HPr is a small bacterial phosphocarrier protein that relays a phosphoryl group between proteins of the phosphotransferase system. The site considered here spans the edge of its β-sheet, a neighboring methionine-rich helix and the adjoining loops, and the binder is a nanobody.

Target sequence: MTEQTRTVLITNRRGLHARASAKFVTLASTQPCEVRVAKDGSTVTGTSIMGLMMLGAAMGDTITISAAGDGADVTVEALAALVEAKFGED

Starting nanobody: EVQLVESGGGLVQPGGSLRLSCAASGFTSSSTEASWVRQAPGKGLEWIGRITYSGKTHYNPSLQSLVTISRDNSKNTLYLQMNSLRAEDTATYYCARYDFSTLEYAYWGQGTTVTVSS

Co-folded model of the target and the binder:
Amino acid sequence: MTEQTRTVLITNRRGLHARASAKFVTLASTQPCEVRVAKDGSTVTGTSIMGLMMLGAAMGDTITISAAGDGADVTVEALAALVEAKFGED
Amino acid sequence: EVQLVESGGGLVQPGGSLRLSCAASGFTSSSTEASWVRQAPGKGLEWIGRITYSGKTHYNPSLQSLVTISRDNSKNTLYLQMNSLRAEDTATYYCARYDFSTLEYAYWGQGTTVTVSS
């Protein structure tokens, strides 16, 4: 079982605020594997809006998205693409 | 039963300082990740900072010069020191404690209110 990871830059102006976190959680919740998100040594489940907000990821910061299990590579790429699309903001 | 209880809020004048406390009880470990957040009236939650399992702190860059988070493991208590308070710092302040098994901030206090006013 191989863990997949992607480190992505936050580029939307408001960073990982409540609405961006909700969009992330919505996508993560449909994935076939468990998602985790990390910043500065802290890790939260990718399905917790509050946890994502409390990572404190602002514009210009990076986060690391990880998943393990069947479909992890697709899952990580989909979530990375959402972040790279600025959560549909800006 | 696990509990987090914030205290130390109240009315303070602009330019003043205040230290908030978050006492934890019912937990099997006194050392874990914890955060402070606040919510001004009519606004969304704002993350203030966190202290990690090892004691390292990370802060919201916009607040970094005004706040300090510390922990006293012997008292199972988290602190938030705030300095140079302004009216915009009026908010309810919450502490939250991380749960490694769920990877969430699963435990929250009821909050303590700080009002900065002349």

All structures and outcomes below are computed predictions, and none is an experimental measurement. Residues are numbered sequentially along each chain, not by an antibody scheme.

In the starting complex, the nanobody's framework residues Val37, Leu45, Trp47 and Trp108, together with Tyr105 of CDR3, cover the patch formed by target Met50 and Met54. Other CDR3 residues lie along the target strand from Thr43 to Thr45, while CDR1 and CDR2 face the polar turn around target Asp40 and Ser42. Each design is compared with the baseline, the best design so far, which at first is the starting nanobody.

## Design 1: Y98Q

The swap Y98Q, in CDR3, lowers predicted affinity. Binder Tyr98 rests against target Thr43 and hydrogen-bonds to its backbone. With glutamine, the nanobody cannot be placed reliably on HPr. Glutamine can also form hydrogen bonds, but it may lack the reach or packing surface of the ring.

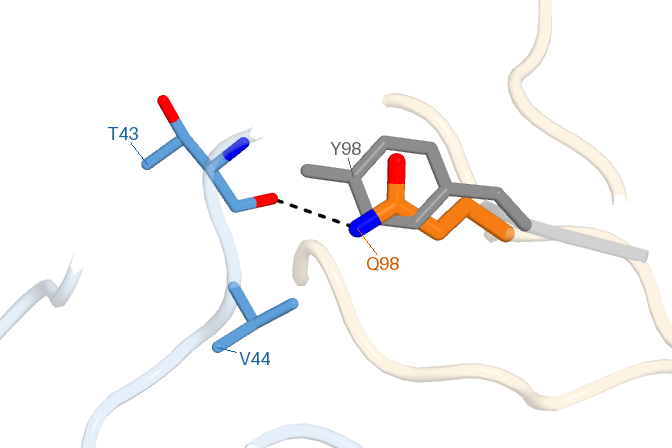
Y98Q beside target Thr43 and Val44, with the old side chain in gray, the new one in orange and target residues in blue. Dashes in these pictures mark polar contacts in a single prediction; a bond that most other predictions lack is treated as absent in the text.

## Design 2: H58N/Y98D/Y105V

The combination H58N/Y98D/Y105V ranks far lower than the baseline. It removes the binder rings that meet target Asp40, Thr43 and Met54, respectively, and no dependable binding mode emerges. Lost packing is a plausible cause, although the share of each swap is unknown.

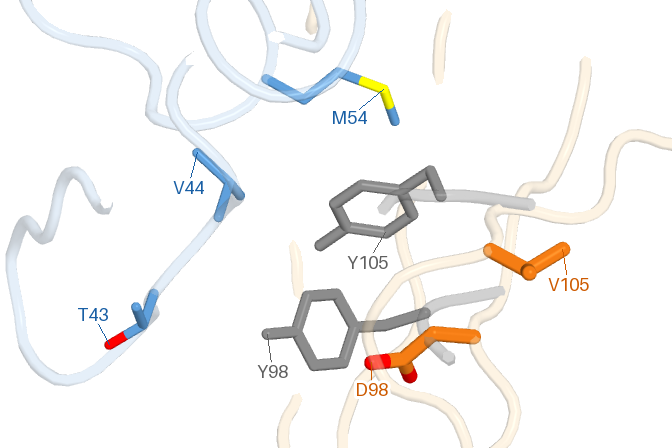
Y98D and Y105V, overlaid on the baseline pose, with target Thr43, Val44 and Met54.

## Design 3: R50Q

With R50Q, in CDR2, the nanobody is predicted to bind far more weakly. Binder Arg50 hydrogen-bonds to target Ser42 and to the backbone of Lys39, Met54 and Leu55, and forms a salt bridge with Asp40, despite the nearby positive charge of Lys39. The variant's placement is uncertain. Shorter and neutral, glutamine probably cannot tie the turn and helix together as arginine does.

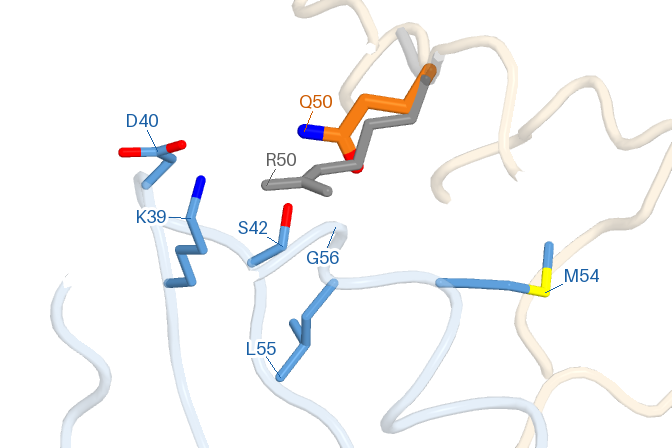
R50Q, overlaid on the baseline pose, among target Lys39, Asp40, Ser42, Met54 and Leu55.

## Design 4: H58Y

The predicted effect of H58Y, also in CDR2, is positive. Histidine and tyrosine both lie against target Asp40, so no new partner explains the gain, though the larger ring may cover the turn better. This design becomes the baseline.

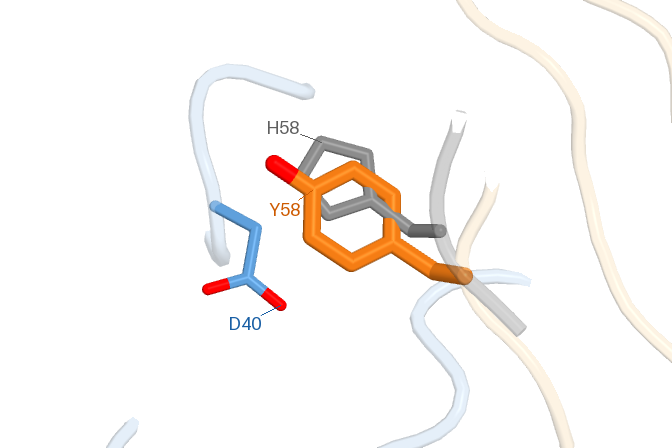
H58Y next to target Asp40.

## Design 5: E33S/A34M/T52L

Predicted affinity is far lower for E33S/A34M/T52L. In the baseline, Glu33 of CDR1 hydrogen-bonds to target Ser42, Thr52 of CDR2 grazes the same residue, and binder Ala34 has no persistent contact. The variant has no trustworthy docking geometry. Loss of the hydrogen bond or added bulk at binder position 34 could contribute, but this design cannot separate them.

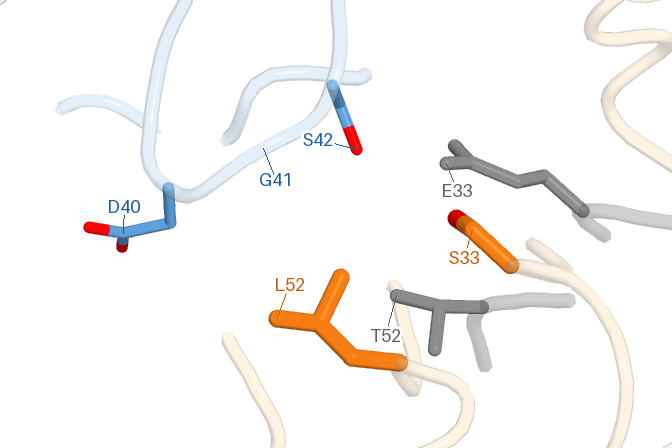
E33S and T52L near target Asp40, Gly41 and Ser42.

## Design 6: Y98L

Y98L leaves predicted affinity about the same. Leucine gives up the hydrogen bond to the backbone of target Thr43 and only brushes Thr43 and Val44, while binder Arg50 gains packing against target Ser42. Set beside Y98Q, this suggests that hydrophobic character matters more here than the hydrogen bond. The baseline keeps tyrosine.

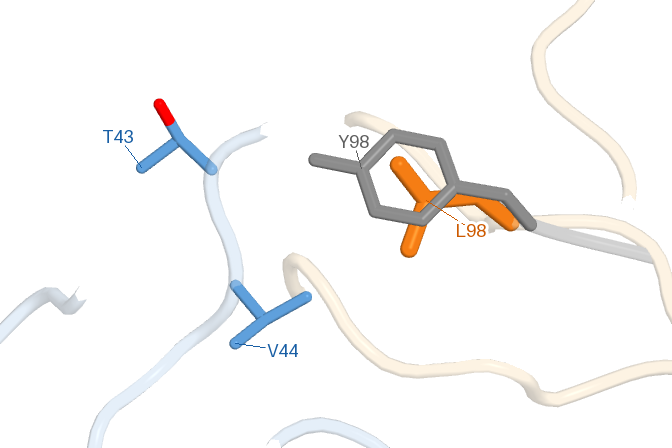
Y98L beside target Thr43 and Val44.

## Design 7: E104D

A nanobody carrying E104D, in CDR3, is predicted to bind more tightly. Glutamate simply rests against target Thr45 and Ser48, whereas aspartate keeps the Thr45 contact and hydrogen-bonds to Ser48. Shortening the side chain by one methylene appears to position the same charged group better for the serine hydroxyl. E104D joins H58Y in the baseline.

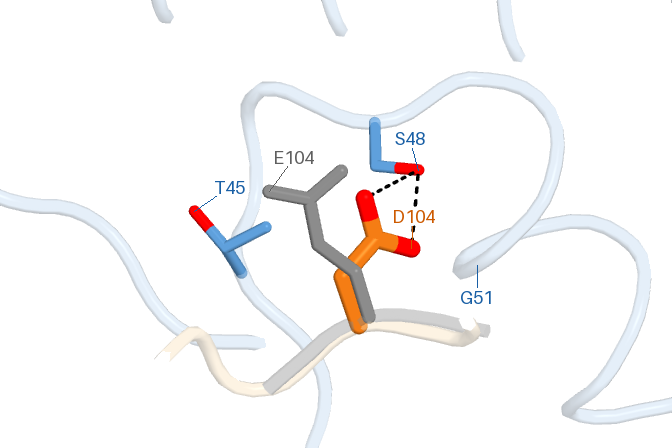
E104D with target Thr45, Ser48 and Gly51.

## Design 8: S35R

S35R, in CDR1, has a strongly negative predicted effect. The small binder Ser35 sits against target Met54, and with arginine the complex is no longer well defined. A long, charged side chain probably fits poorly beside this methionine and the hydrophobic residues around it.

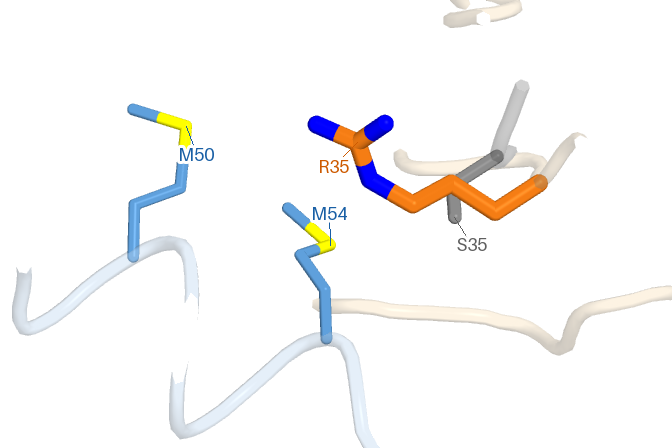
S35R near target Met50 and Met54.

## Design 9: E33S

On its own, E33S ranks lower than the baseline. The hydrogen bond to target Ser42 disappears, and serine finds no lasting contact. Binder Arg50 also loses its salt bridge to target Asp40, and binder Asp104 its contact with target Thr45. Serine seems too short to do the glutamate's job.

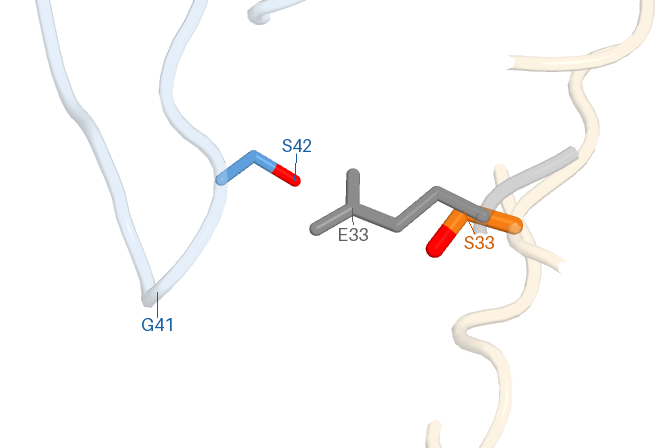
E33S beside target Gly41 and Ser42.

## Design 10: T52L

The predicted effect of T52L alone is roughly neutral. Leucine settles against target Gly41, replacing threonine's marginal contact with Ser42, but the salt bridge between binder Arg50 and target Asp40 is lost. Gain and loss may cancel, and the baseline stays as it is.

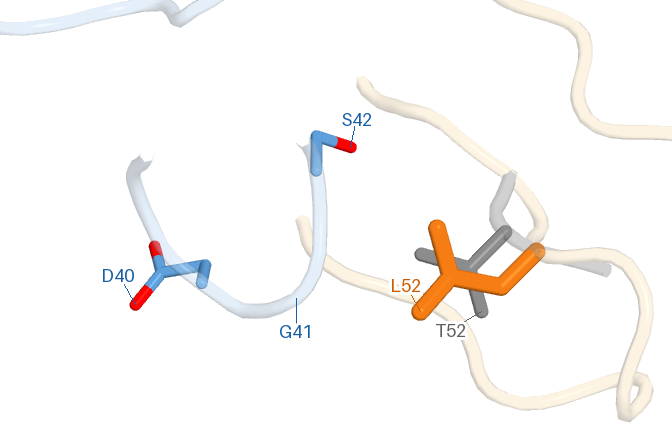
T52L with target Asp40, Gly41 and Ser42.

## Design 11: A34S/T52L/L103I

Predicted affinity is higher with A34S/T52L/L103I, and all three swaps enter the baseline. In CDR3, Ile103 keeps leucine's backbone-to-backbone hydrogen bond with target Thr45 and its contacts with Arg36 and Val44, but trades packing against Thr45 for Thr43. Binder Leu52 again meets target Gly41, and binder Ser34 has no stable partner on HPr. Meanwhile, binder Arg50 loses its salt bridge to target Asp40 and its hydrogen bond to Ser42, and binder Ser35 eases away from target Met54.

Because T52L alone is neutral, the gain probably involves one or both of the other swaps. The β-branched isoleucine may suit a backbone paired with a strand, but its contribution is not isolated.

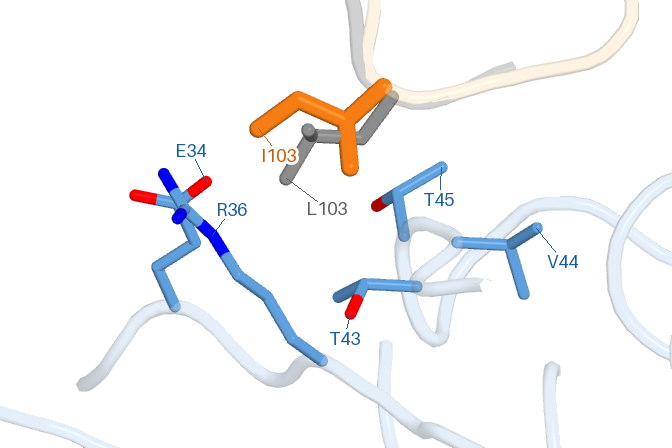
L103I among target Glu34, Arg36, Thr43, Val44 and Thr45.

## Design 12: E33T/R50N/Y58H

Against the new baseline, E33T/R50N/Y58H ranks far lower. Binder Thr33 and Asn50 only skim target Ser42, so the glutamate's hydrogen bond and the arginine's bonds to the target backbone are gone. Binder His58 still meets target Asp40, but reverses an earlier favorable swap. All three changes may contribute.

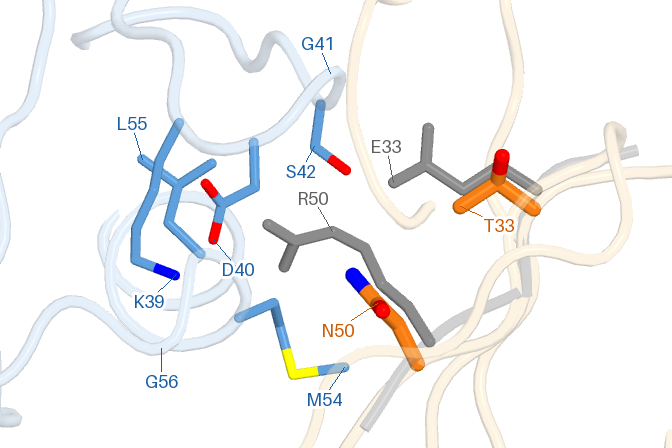
R50N and E33T with target Lys39 to Ser42 and Met54 to Gly56.

## Design 13: E33M/R50V/T102Q

The E33M/R50V/T102Q variant is predicted to bind far more weakly, and its position on HPr is unresolved. Methionine and valine cannot reproduce the hydrogen bonding of binder Glu33 and Arg50. Binder Thr102 has only a glancing contact with target Thr45, which makes its swap a less likely cause without excluding it.

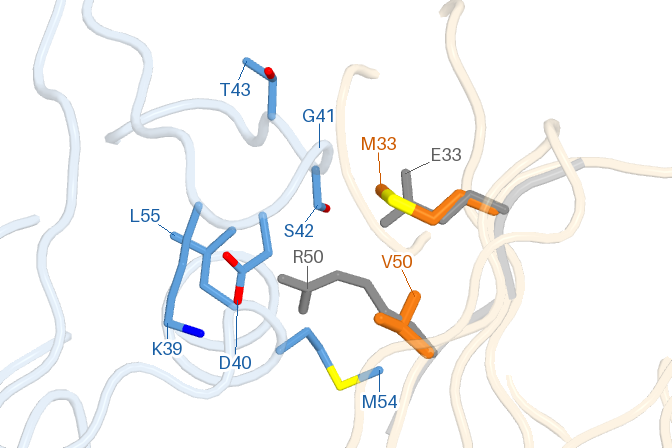
R50V and E33M, overlaid on the baseline pose, with target Lys39 to Thr43, Met54 and Leu55.

## Design 14: E33S

Applied to the current baseline, E33S again lowers predicted affinity. Binder Glu33 both presses against target Ser42 and hydrogen-bonds to it, and serine does neither. This time no other contacts are lost, which strengthens the inference that the Ser42 interaction matters in itself.

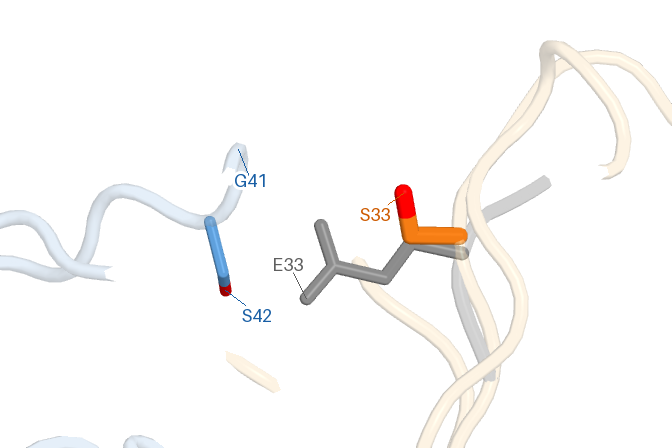
E33S near target Gly41 and Ser42.

## Design 15: S35N

The swap S35N ranks far lower. Binder Ser35 now makes only faint contact with target Met54, yet asparagine leaves no reliable model of the complex. Together with S35R, this suggests that there is little room here, even for an uncharged side chain.

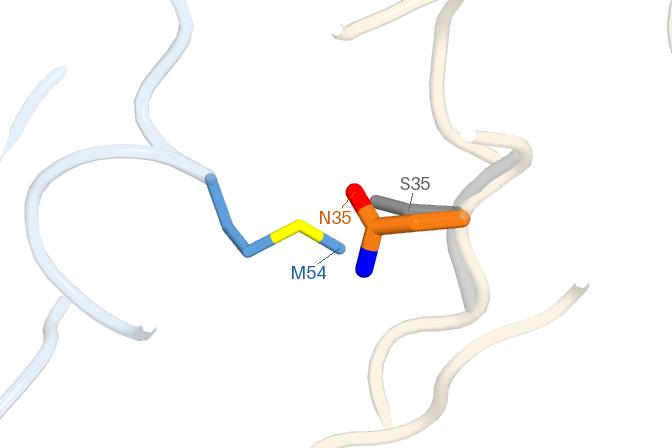
S35N, overlaid on the baseline pose, beside target Met54.

## Design 16: E33T

For E33T, the predicted effect is negative. Like serine, threonine makes no consistent contact with HPr in place of the glutamate's bond to target Ser42. A hydroxyl on so short a side chain apparently cannot span the gap.

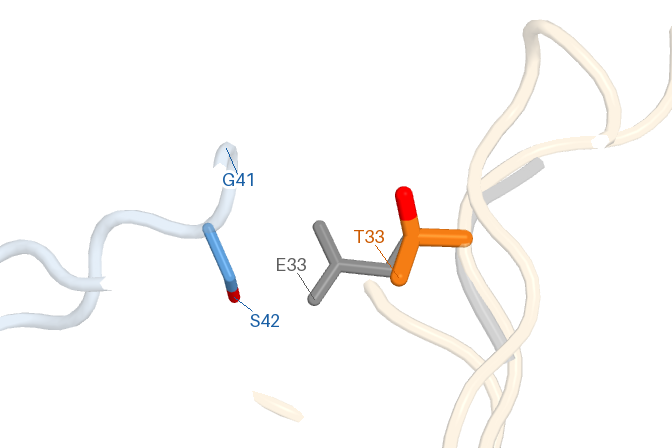
E33T beside target Gly41 and Ser42.

## Design 17: R50K/I103T/Y105I

R50K/I103T/Y105I gives much lower predicted affinity, with no convincing arrangement of the two proteins. Lysine keeps the charge but lacks the guanidinium group suited to bridging the backbone of target Lys39, Met54 and Leu55. Threonine offers less hydrophobic surface to the target strand, and isoleucine removes a ring from beside target Met54. Any of these could be responsible.

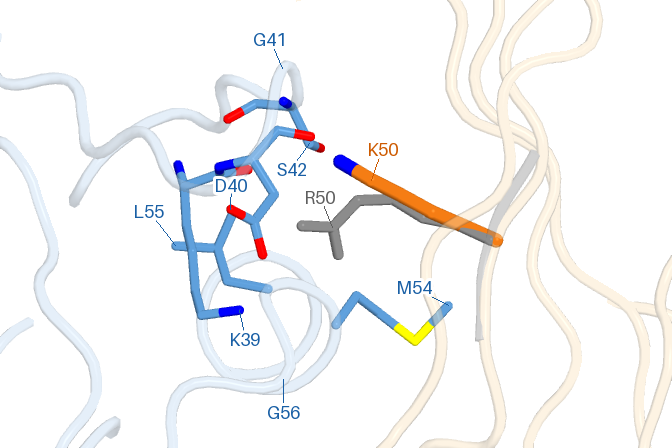
R50K, overlaid on the baseline pose, among target Lys39, Asp40, Ser42, Met54 and Leu55.

## Design 18: R50H

With R50H alone, binding is predicted to be far weaker. The arginine's network around target Lys39, Met54 and Leu55 gives way to an ill-defined interface. Histidine, like glutamine, can donate hydrogen bonds but probably lacks the length and geometry to reach these partners together.

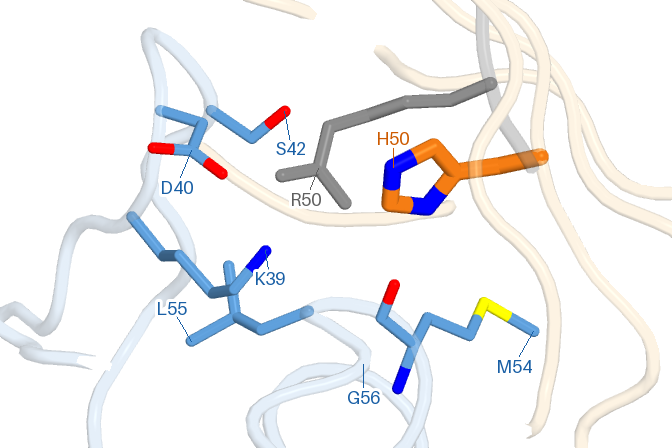
R50H among target Lys39, Asp40, Ser42, Met54 and Leu55.

## What HPr asks of a binder

The best design overall is design 11, which differs from the start by A34S/T52L/H58Y/L103I/E104D. It ranks far higher than the starting nanobody, although its interface is predicted with only moderate confidence.

Final sequence: EVQLVESGGGLVQPGGSLRLSCAASGFTSSSTESSWVRQAPGKGLEWIGRILYSGKTYYNPSLQSLVTISRDNSKNTLYLQMNSLRAEDTATYYCARYDFSTIDYAYWGQGTTVTVSS

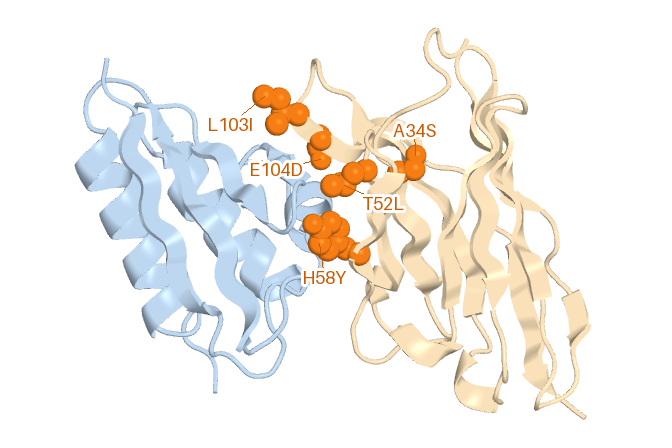
The whole final complex, with HPr in pale blue, the nanobody in pale orange and the side chains that differ from the start as orange spheres.

At the target's polar turn, the predictions favor long hydrogen-bonding side chains: binder Arg50, reaching the backbone of target Lys39, Met54 and Leu55, and binder Glu33, reaching target Ser42. The salt bridge to target Asp40 seems dispensable, since the best design lacks it. Against that aspartate, tyrosine is favored over histidine at binder position 58.

Along the target strand, the predictions favor tyrosine or leucine at binder position 98, a hydrophobic residue at 103 whose backbone pairs with target Thr45, and the short acid Asp104 facing target Ser48. Binder Ser34, Leu52 and Ile103 are supported as a set. Over the target's methionines, the best design retains a hydrophobic cover of binder Val37, Leu45, Trp47, Tyr105 and Trp108, although none of these is tested singly.

The changes to avoid, according to the predictions, are replacing binder Arg50, shortening Glu33, putting a polar residue such as glutamine at position 98, and enlarging Ser35.